# Substitutions in an antibody Fv against a bacterial tautomerase

The target is a bacterial tautomerase cis-CaaD-like domain-containing protein.

Target sequence: MIEFLCTVQEGCIPENMREELESAIEKTSISILGSAKGPFSISWTEIPRDFGFRGGKPTTTSHVRGQIPDGCDSETRERLMKEIGARWYDITGQTEDELIVAARDEGWKGNTITSS

Starting Fv, numbered sequentially along each chain: VH: EVQLLESGGGLVQPGGSLRLSCAASGFTFSSFVMSWVRQAPGKGLEWVSSIYTADGETYYADSVKGRFTISRDNSKNTLYLQMNSLRAEDTAVYYCARDNRGIPRDPTRDPVWGQGTTVTVSS VL: QAVLTQPASLSASPGASASLTCTLRSGLSVGDYYIYWYQQKPGSPPQYLLRYYTDSYKQQGSGVPSRFSGSKDASANAGILLISGLQSEDEADYYCMIDNNYESVFGGGTKLTVL

Co-folded model of the target and the binder:
């Protein structure tokens, strides 16, 4: 299962850009992770104008948060995030100052560890 | 100052080939999507092709797909258009354009067009 | 059906306003796009004027007078370029453009005459 959640400022990213972004993220994920990694999905959430601030000001920052299958090494993960970032930039013009890309393993649960 | 200078236009017979060049200066060439747009005599603007910065992905208008190839050399700050199997309907002024799609940021990133180079395809 | 439709010509008096329309075809919604506007004078390449998505996400090109502005008419499915206080130098061809599926699409252009 490869899942991405794109969180953007309300009214910031036009629908036609979202279609292009979905295609770009899917293509990049297949190219880097392989099509055999299971179903692919992308969902969108908007931050209302009054809810999204960066440094005390309204923001256009976008967050692309991926959940990918376990076992991805750090070099592959980094390449995935960099390529998604580059394609996002090509489509939206958002640079590293306004884009956060993350990809975590499916089994990641923060730093919660159950002692035995 | 941002500048784009096209060259390589000329007179060619149908079925011939030409290679257009666009020399770029005044900006970080590798950071921009670059495009070719053409204008036939007395006609409007027609997008021809674009080349993106990520992975160098290329896109073409249906009217030129399979005949034209866009490319870039970031070390020379140069955009190219290889035009093969030329037809009379390819006759136009060809403009090199620095594309800036997406959310507005600042005017230093605005779209910029060159002066164009003329291609005439005539038997 | 063309993706973007513009009237071929429009005339207006000096000092008046001109409203140039760019209508998207059925199946596309103007609310989904940045609408780009370009001015082209005879013998010159096109010049970027502005782009408009919403009042919160718009941008005026460098050196473009404030009397040029963008908007949308959702009921007509159209982008609008408004030129107020028309001057003789505003006589030109005006093109709208959208980016759609990695491709740029231009309208057919409107020749504005200032009489």
């Amino acid at each position: 299962m490869i899942e991405f959640l794109c969180t953007v400022q309300e009214g910031c990213i036009p629908e036609n850009m979202r279609e292009e972004l979905e295609s770009a993220i899917e293509k990049t994920s297949i190219s880097i992770l392989g099509s055999a990694k299971g179903p692919f999905s992308i969902s969108w959430t908007e931050i209302p104008r009054d809810f999204g601030f960066r440094g005390g000001k309204p923001t256009t920052t976008s967050h692309v948060r991926g959940q990918i299958p376990d076992g991805c090494d750090s070099e592959t993960r980094e390449r995935l995030m960099k390529e998604i970032g580059a394609r996002w930039y090509d489509i939206t013009g958002q640079t590293e100052d306004e884009l956060i890309v993350a990809a975590r393993d499916e089994g990641w649960k923060g730093n919660t560890i159950t002692s035995s | 100052e941002v500048q784009l200078l096209e060259s390589g236009g000329g007179l060619v017979q149908p079925g011939g080939s030409l290679r257009l060049s666009c020399a770029a200066s005044g900006f970080t060439f590798s950071s921009f999507v670059m495009s070719w747009v053409r204008q036939a005599p007395g006609k409007g603007l027609e997008w021809v092709s674009s080349i993106y910065t990520a992975d160098g992905e290329t896109y073409y208008a249906d009217s030129v797909k399979g005949r034209f190839t866009i490319s870039r050399d970031n070390s020379k700050n140069t955009l190219y258009l290889q035009m093969n199997s030329l037809r009379a309907e390819d006759t136009a002024v060809y403009y090199c354009a620095r594309d800036n799609r997406g959310i507005p940021r600042d005017p230093t990133r605005d779209p910029v067009w060159g002066q164009g180079t003329t291609v005439t395809v005539s038997s | 059906q063309a993706v973007l439709t513009q009237p071929a010509s429009l005339s207006a008096s000096p000092g008046a306003s001109a409203s140039l329309t760019c209508t998207l075809r059925s199946g596309l919604s103007v609310g989904d796009y940045y609408i780009y506007w370009y001015q082209q004078k005879p013998g010159s390449p096109p010049q970027y004027l502005l782009r408009y998505y919403t009042d919160s996400y718009k941008q005026q090109g460098s050196g473009v007078p404030s009397r040029f502005s963008g908007s949308k008419d959702a009921s007509a499915n159209a982008g609008i370029l408004l030129i107020s206080g028309l001057q003789s130098e505003d006589e030109a061809d005006y093109y709208c453009m959208i980016d759609n599926n990695y491709e740029s699409v231009f309208g057919g252009g409107t020749k504005l005459t200032v009489l």

Structures and binding outcomes alike are predictions from modelled interfaces, not measurements.

## 1. Heavy-chain N100D

Problem: Is heavy-chain N100D predicted to let the Fv engage the target more strongly?

Solution: No, less strongly. N100, in CDR-H3, has no lasting target contact, and the mutant cannot be placed reliably, so contacts do not explain the loss. The starting design remains the template, the best design so far.

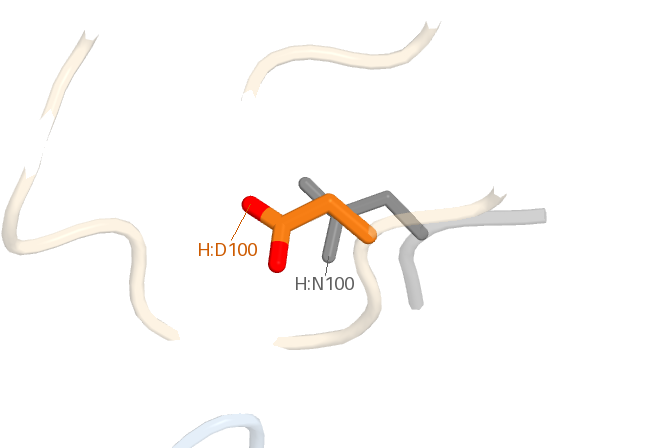
Heavy-chain N100D, with the old side chain gray and the new one orange; target residues, blue elsewhere, are too distant to draw. The close-ups each come from a single predicted structure, whose polar contacts are dashed; a bond that most other predictions lack is treated as absent in the text.

## 2. Heavy-chain A54N and R101E

Problem: Do heavy-chain A54N and R101E make a better predicted binder?

Solution: No, a far worse one. In the template, A54 in CDR-H2 rests against target A86 and R87, and its backbone hydrogen-bonds to target D90. R101 in CDR-H3 forms a salt bridge with target E20, which glutamate would probably repel. The mutant's pose is uncertain, however, and neither substitution can be blamed alone.

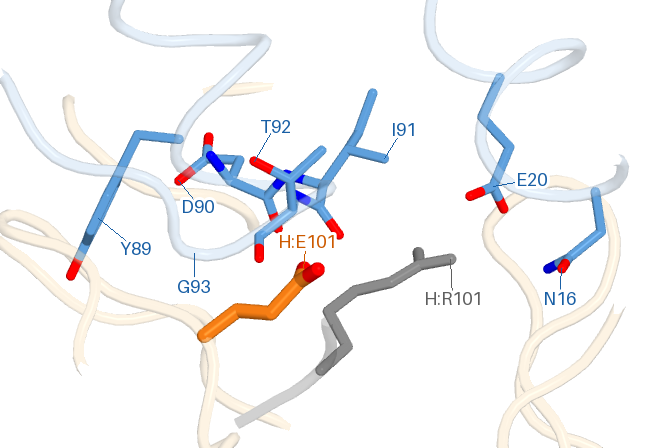
Heavy-chain R101E, overlaid on the template's pose, near target E20, I91 and T92.

## 3. Heavy-chain T53P

Problem: If heavy-chain T53P were the only difference from the template, would predicted binding remain the same?

Solution: No, it would decrease. T53 in CDR-H2 hydrogen-bonds to target D90 through both backbone and side chain. Proline has neither an amide hydrogen nor a hydroxyl, a likely cause, although the mutant yields no dependable pose.

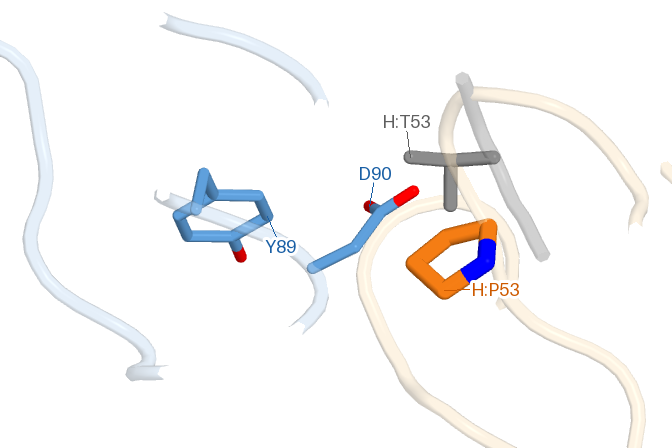
Heavy-chain T53P beside target Y89 and D90.

## 4. Light-chain N100K and Y102K

Problem: Is the light-chain N100K and Y102K mutant predicted to strengthen or weaken binding?

Solution: Neither; predicted binding stays about the same, and the template stands. In CDR-L3, N100 only grazes target E20, while Y102 hydrogen-bonds to it and lies against it and target I91. K100 makes no lasting contact, K102 merely brushes both residues, and light-chain N101 loses its backbone bond to E20. Neither lysine forms a salt bridge with that acid.

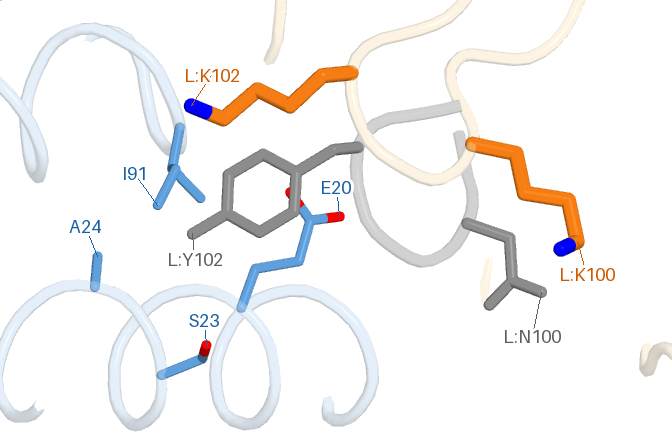
Light-chain N100K and Y102K near target E20 and I91.

## 5. Light-chain Y102D

Problem: Would ordering light-chain Y102D be expected to give me a better binder than I have now?

Solution: Yes, a better predicted binder, which becomes the template. The contacts do not explain why: aspartate gives up tyrosine's hydrogen bonds and packing and puts a like charge near target E20. Elsewhere, target R87 gains contact with heavy-chain E57 but loses its salt bridge to heavy-chain D55.

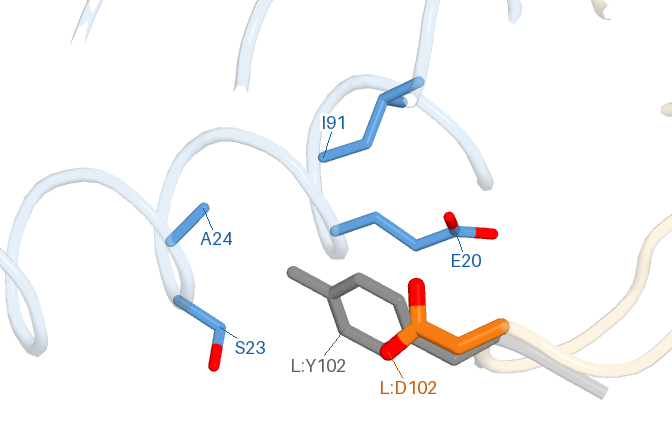
Light-chain Y102D near target E20, S23 and I91.

## 6. Light-chain Y53R

Problem: Will light-chain Y53R let the modelled Fv engage the target more strongly?

Solution: No, far less strongly, by prediction. Y53 in CDR-L2 leans on target P14, a common pairing of aromatic ring and proline. A long, charged arginine may fit poorly there, but no trustworthy pose is available to check.

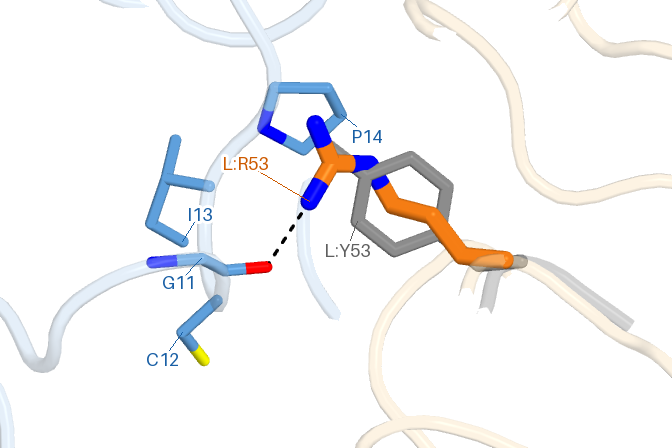
Light-chain Y53R beside target G11 through P14.

## 7. Light-chain Y53N

Problem: Does light-chain Y53N make a better predicted binder?

Solution: Yes, a far better one, and it becomes the template. Where tyrosine offers packing against target P14, asparagine hydrogen-bonds to the backbone of target G11. A short, neutral amide seems to suit this loop.

Elsewhere, heavy-chain Y52 gains a hydrogen bond to target E20, and light-chain D32 gains contact with target E15 and a backbone bond to target N16. Light-chain Y57 loses its bond to target E10.

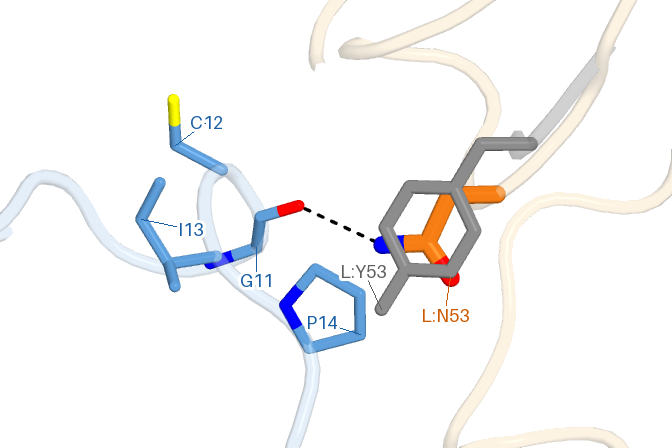
Light-chain Y53N beside target G11 through P14.

## 8. Heavy-chain D99T and light-chain D102F

Problem: If heavy-chain D99T and light-chain D102F were the only differences from the template, would predicted binding remain the same?

Solution: No, it would increase, and both are carried forward. Light-chain D102 hardly reaches target E20, whereas F102 packs against target E20 and I91 and bonds to E20 through its backbone. Heavy-chain R101 gains packing and a hydrogen bond with target I91, while heavy-chain Y52 loses its bond to E20.

Heavy-chain position 99, in CDR-H3, makes no stable target contact before or after. It could still act indirectly, so the credit cannot be divided.

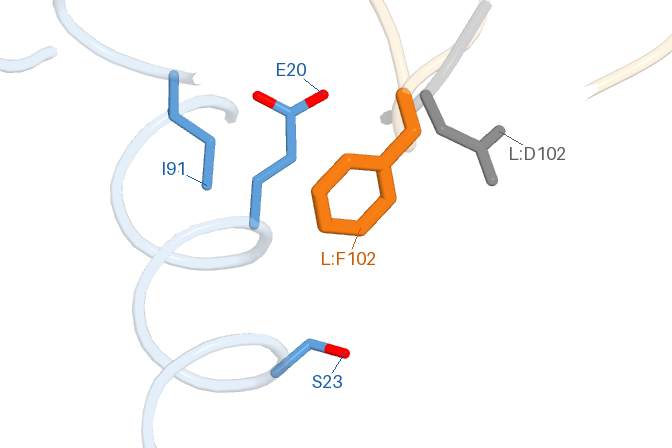
Light-chain D102F near target E20, S23 and I91.

## 9. Heavy-chain R105N

Problem: Is the heavy-chain R105N mutant predicted to strengthen or weaken binding?

Solution: Neither; predicted binding is about level, and R105 stays. Both residues reach from CDR-H3 to hydrogen-bond with the backbone of target G93. Asparagine replaces the salt bridge to target E98 with a hydrogen bond and packing, which apparently compensate.

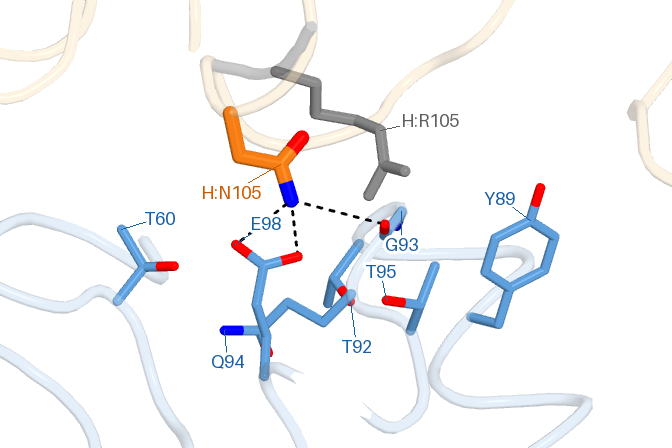
Heavy-chain R105N near target G93, Q94 and E98.

## 10. Light-chain F102Y

Problem: Would ordering light-chain F102Y give me a better predicted binder?

Solution: No, an equivalent one, so the template keeps F102. Both rings sit against target E20 and I91. Tyrosine adds a hydrogen bond to the E20 backbone, but heavy-chain V33 and E57 lose packing with target D90 and K27, respectively. The hydroxyl brings no evident net benefit.

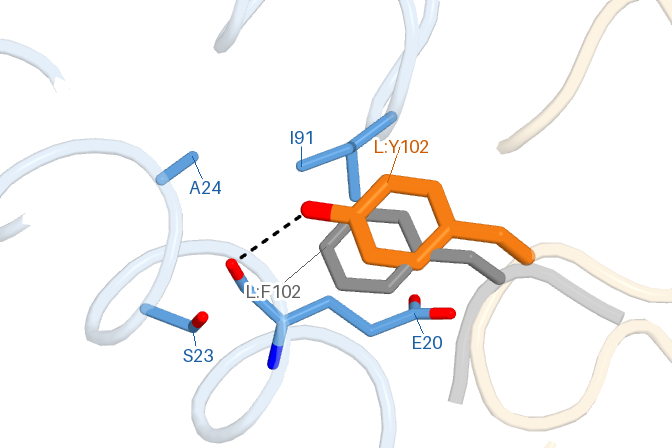
Light-chain F102Y near target E20, A24 and I91.

## 11. Heavy-chain Y52N

Problem: Is heavy-chain Y52N expected to let the Fv engage the target more strongly?

Solution: No, about as strongly, and Y52 stays. Asparagine still touches target D90, suggesting that this CDR-H2 position needs no ring. Heavy-chain T53 and E57 lose packing with target D90 and K27, respectively, at little apparent cost.

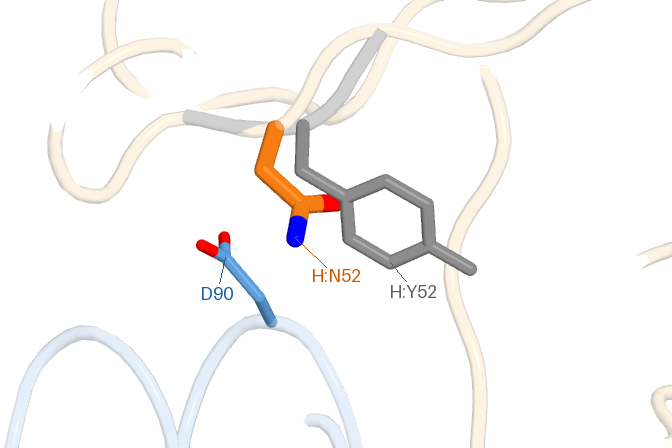
Heavy-chain Y52N beside target D90.

## 12. Light-chain Y34Q

Problem: Does light-chain Y34Q make a better predicted binder?

Solution: No, it is essentially no different, and Y34 stays. This CDR-L1 tyrosine hydrogen-bonds to the backbone of target C12 and lies against target P14 and M17. Glutamine only skims target P14, N16 and M17, so the contacts leave this tolerance unexplained.

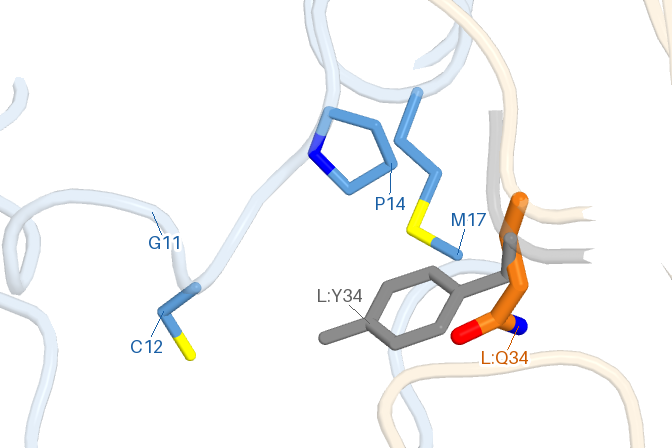
Light-chain Y34Q near target C12, P14 and M17.

## 13. Heavy-chain Y52A and G102R

Problem: If only heavy-chain Y52A and G102R differed from the template, would predicted binding remain the same?

Solution: No, it would decrease. A52 nearly loses touch with target D90. R102, in CDR-H3, replaces glycine's faint contacts with a backbone bond to target T92, packing against target G93 and a salt bridge to target E98. Among other shifts, light-chain F102 loses its backbone bond to target E20. Either substitution, or both, could be responsible.

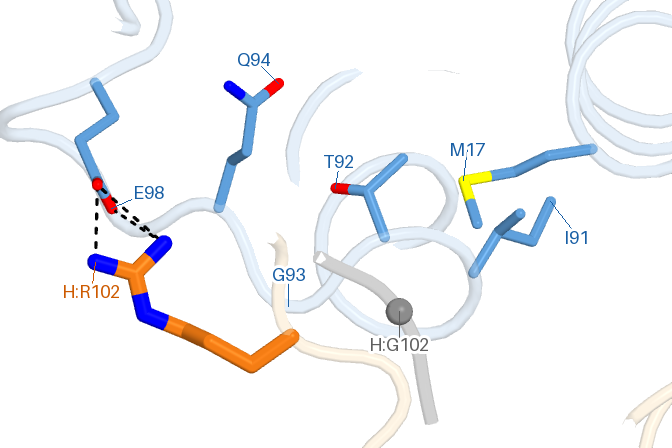
Heavy-chain G102R near target T92, G93 and E98.

## 14. Heavy-chain A54K

Problem: Is the heavy-chain A54K mutant predicted to strengthen or weaken binding?

Solution: It is predicted to weaken it greatly. Lysine gains a salt bridge to target D90 but forfeits alanine's backbone bond to that residue and its fit against target A86 and R87. Heavy-chain T53 and S31 lose their backbone bonds to target D90 and Y89, respectively, and heavy-chain V33 no longer rests against D90. The longer side chain probably pushes these loops off the target helix.

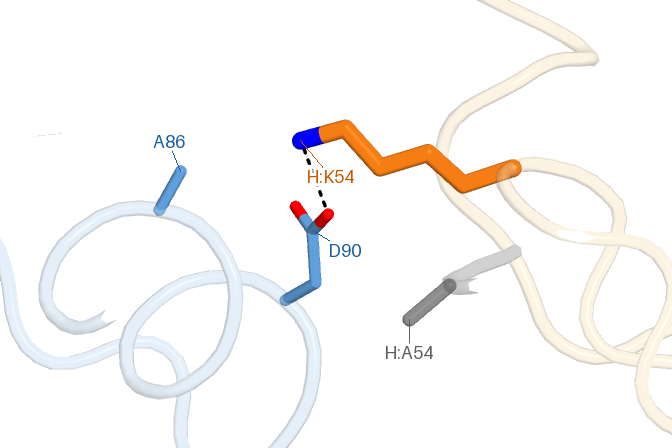
Heavy-chain A54K near target A86 and D90, with the template overlaid on the mutant's pose.

## What the predictions favor

The best design is mutant 8, predicted to bind far better than the start. Its net substitutions are heavy-chain D99T and light-chain Y53N and Y102F.

Final sequence: VH: EVQLLESGGGLVQPGGSLRLSCAASGFTFSSFVMSWVRQAPGKGLEWVSSIYTADGETYYADSVKGRFTISRDNSKNTLYLQMNSLRAEDTAVYYCARTNRGIPRDPTRDPVWGQGTTVTVSS VL: QAVLTQPASLSASPGASASLTCTLRSGLSVGDYYIYWYQQKPGSPPQYLLRYNTDSYKQQGSGVPSRFSGSKDASANAGILLISGLQSEDEADYYCMIDNNFESVFGGGTKLTVL

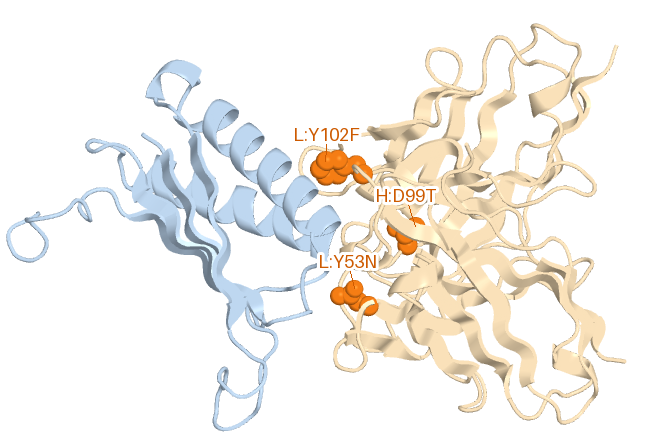
The final complex, with the target pale blue, the Fv pale orange and side chains that differ from the start as orange spheres.

At the target helix around D90, the predictions favor a close-fitting CDR-H2, with hydrogen-bonding threonine at heavy-chain 53 and small alanine at 54. At the target's G11–P14 loop, they favor a short, neutral amide at light-chain 53, the largest gain from a single substitution.

Target E20 and I91 meet heavy-chain R101 and light-chain F102. That arginine is changed only in a double mutant, and the phenylalanine's gain comes together with heavy-chain D99T, so neither is shown to be essential. Heavy-chain 52 and 105 each tolerate asparagine, and light-chain 34 tolerates glutamine.

The predictions disfavor heavy-chain T53P, A54K and N100D, light-chain Y53R, and the heavy-chain pairs A54N with R101E and Y52A with G102R. In particular, they argue against trading close packing and backbone hydrogen bonds around target D90 for a new salt bridge.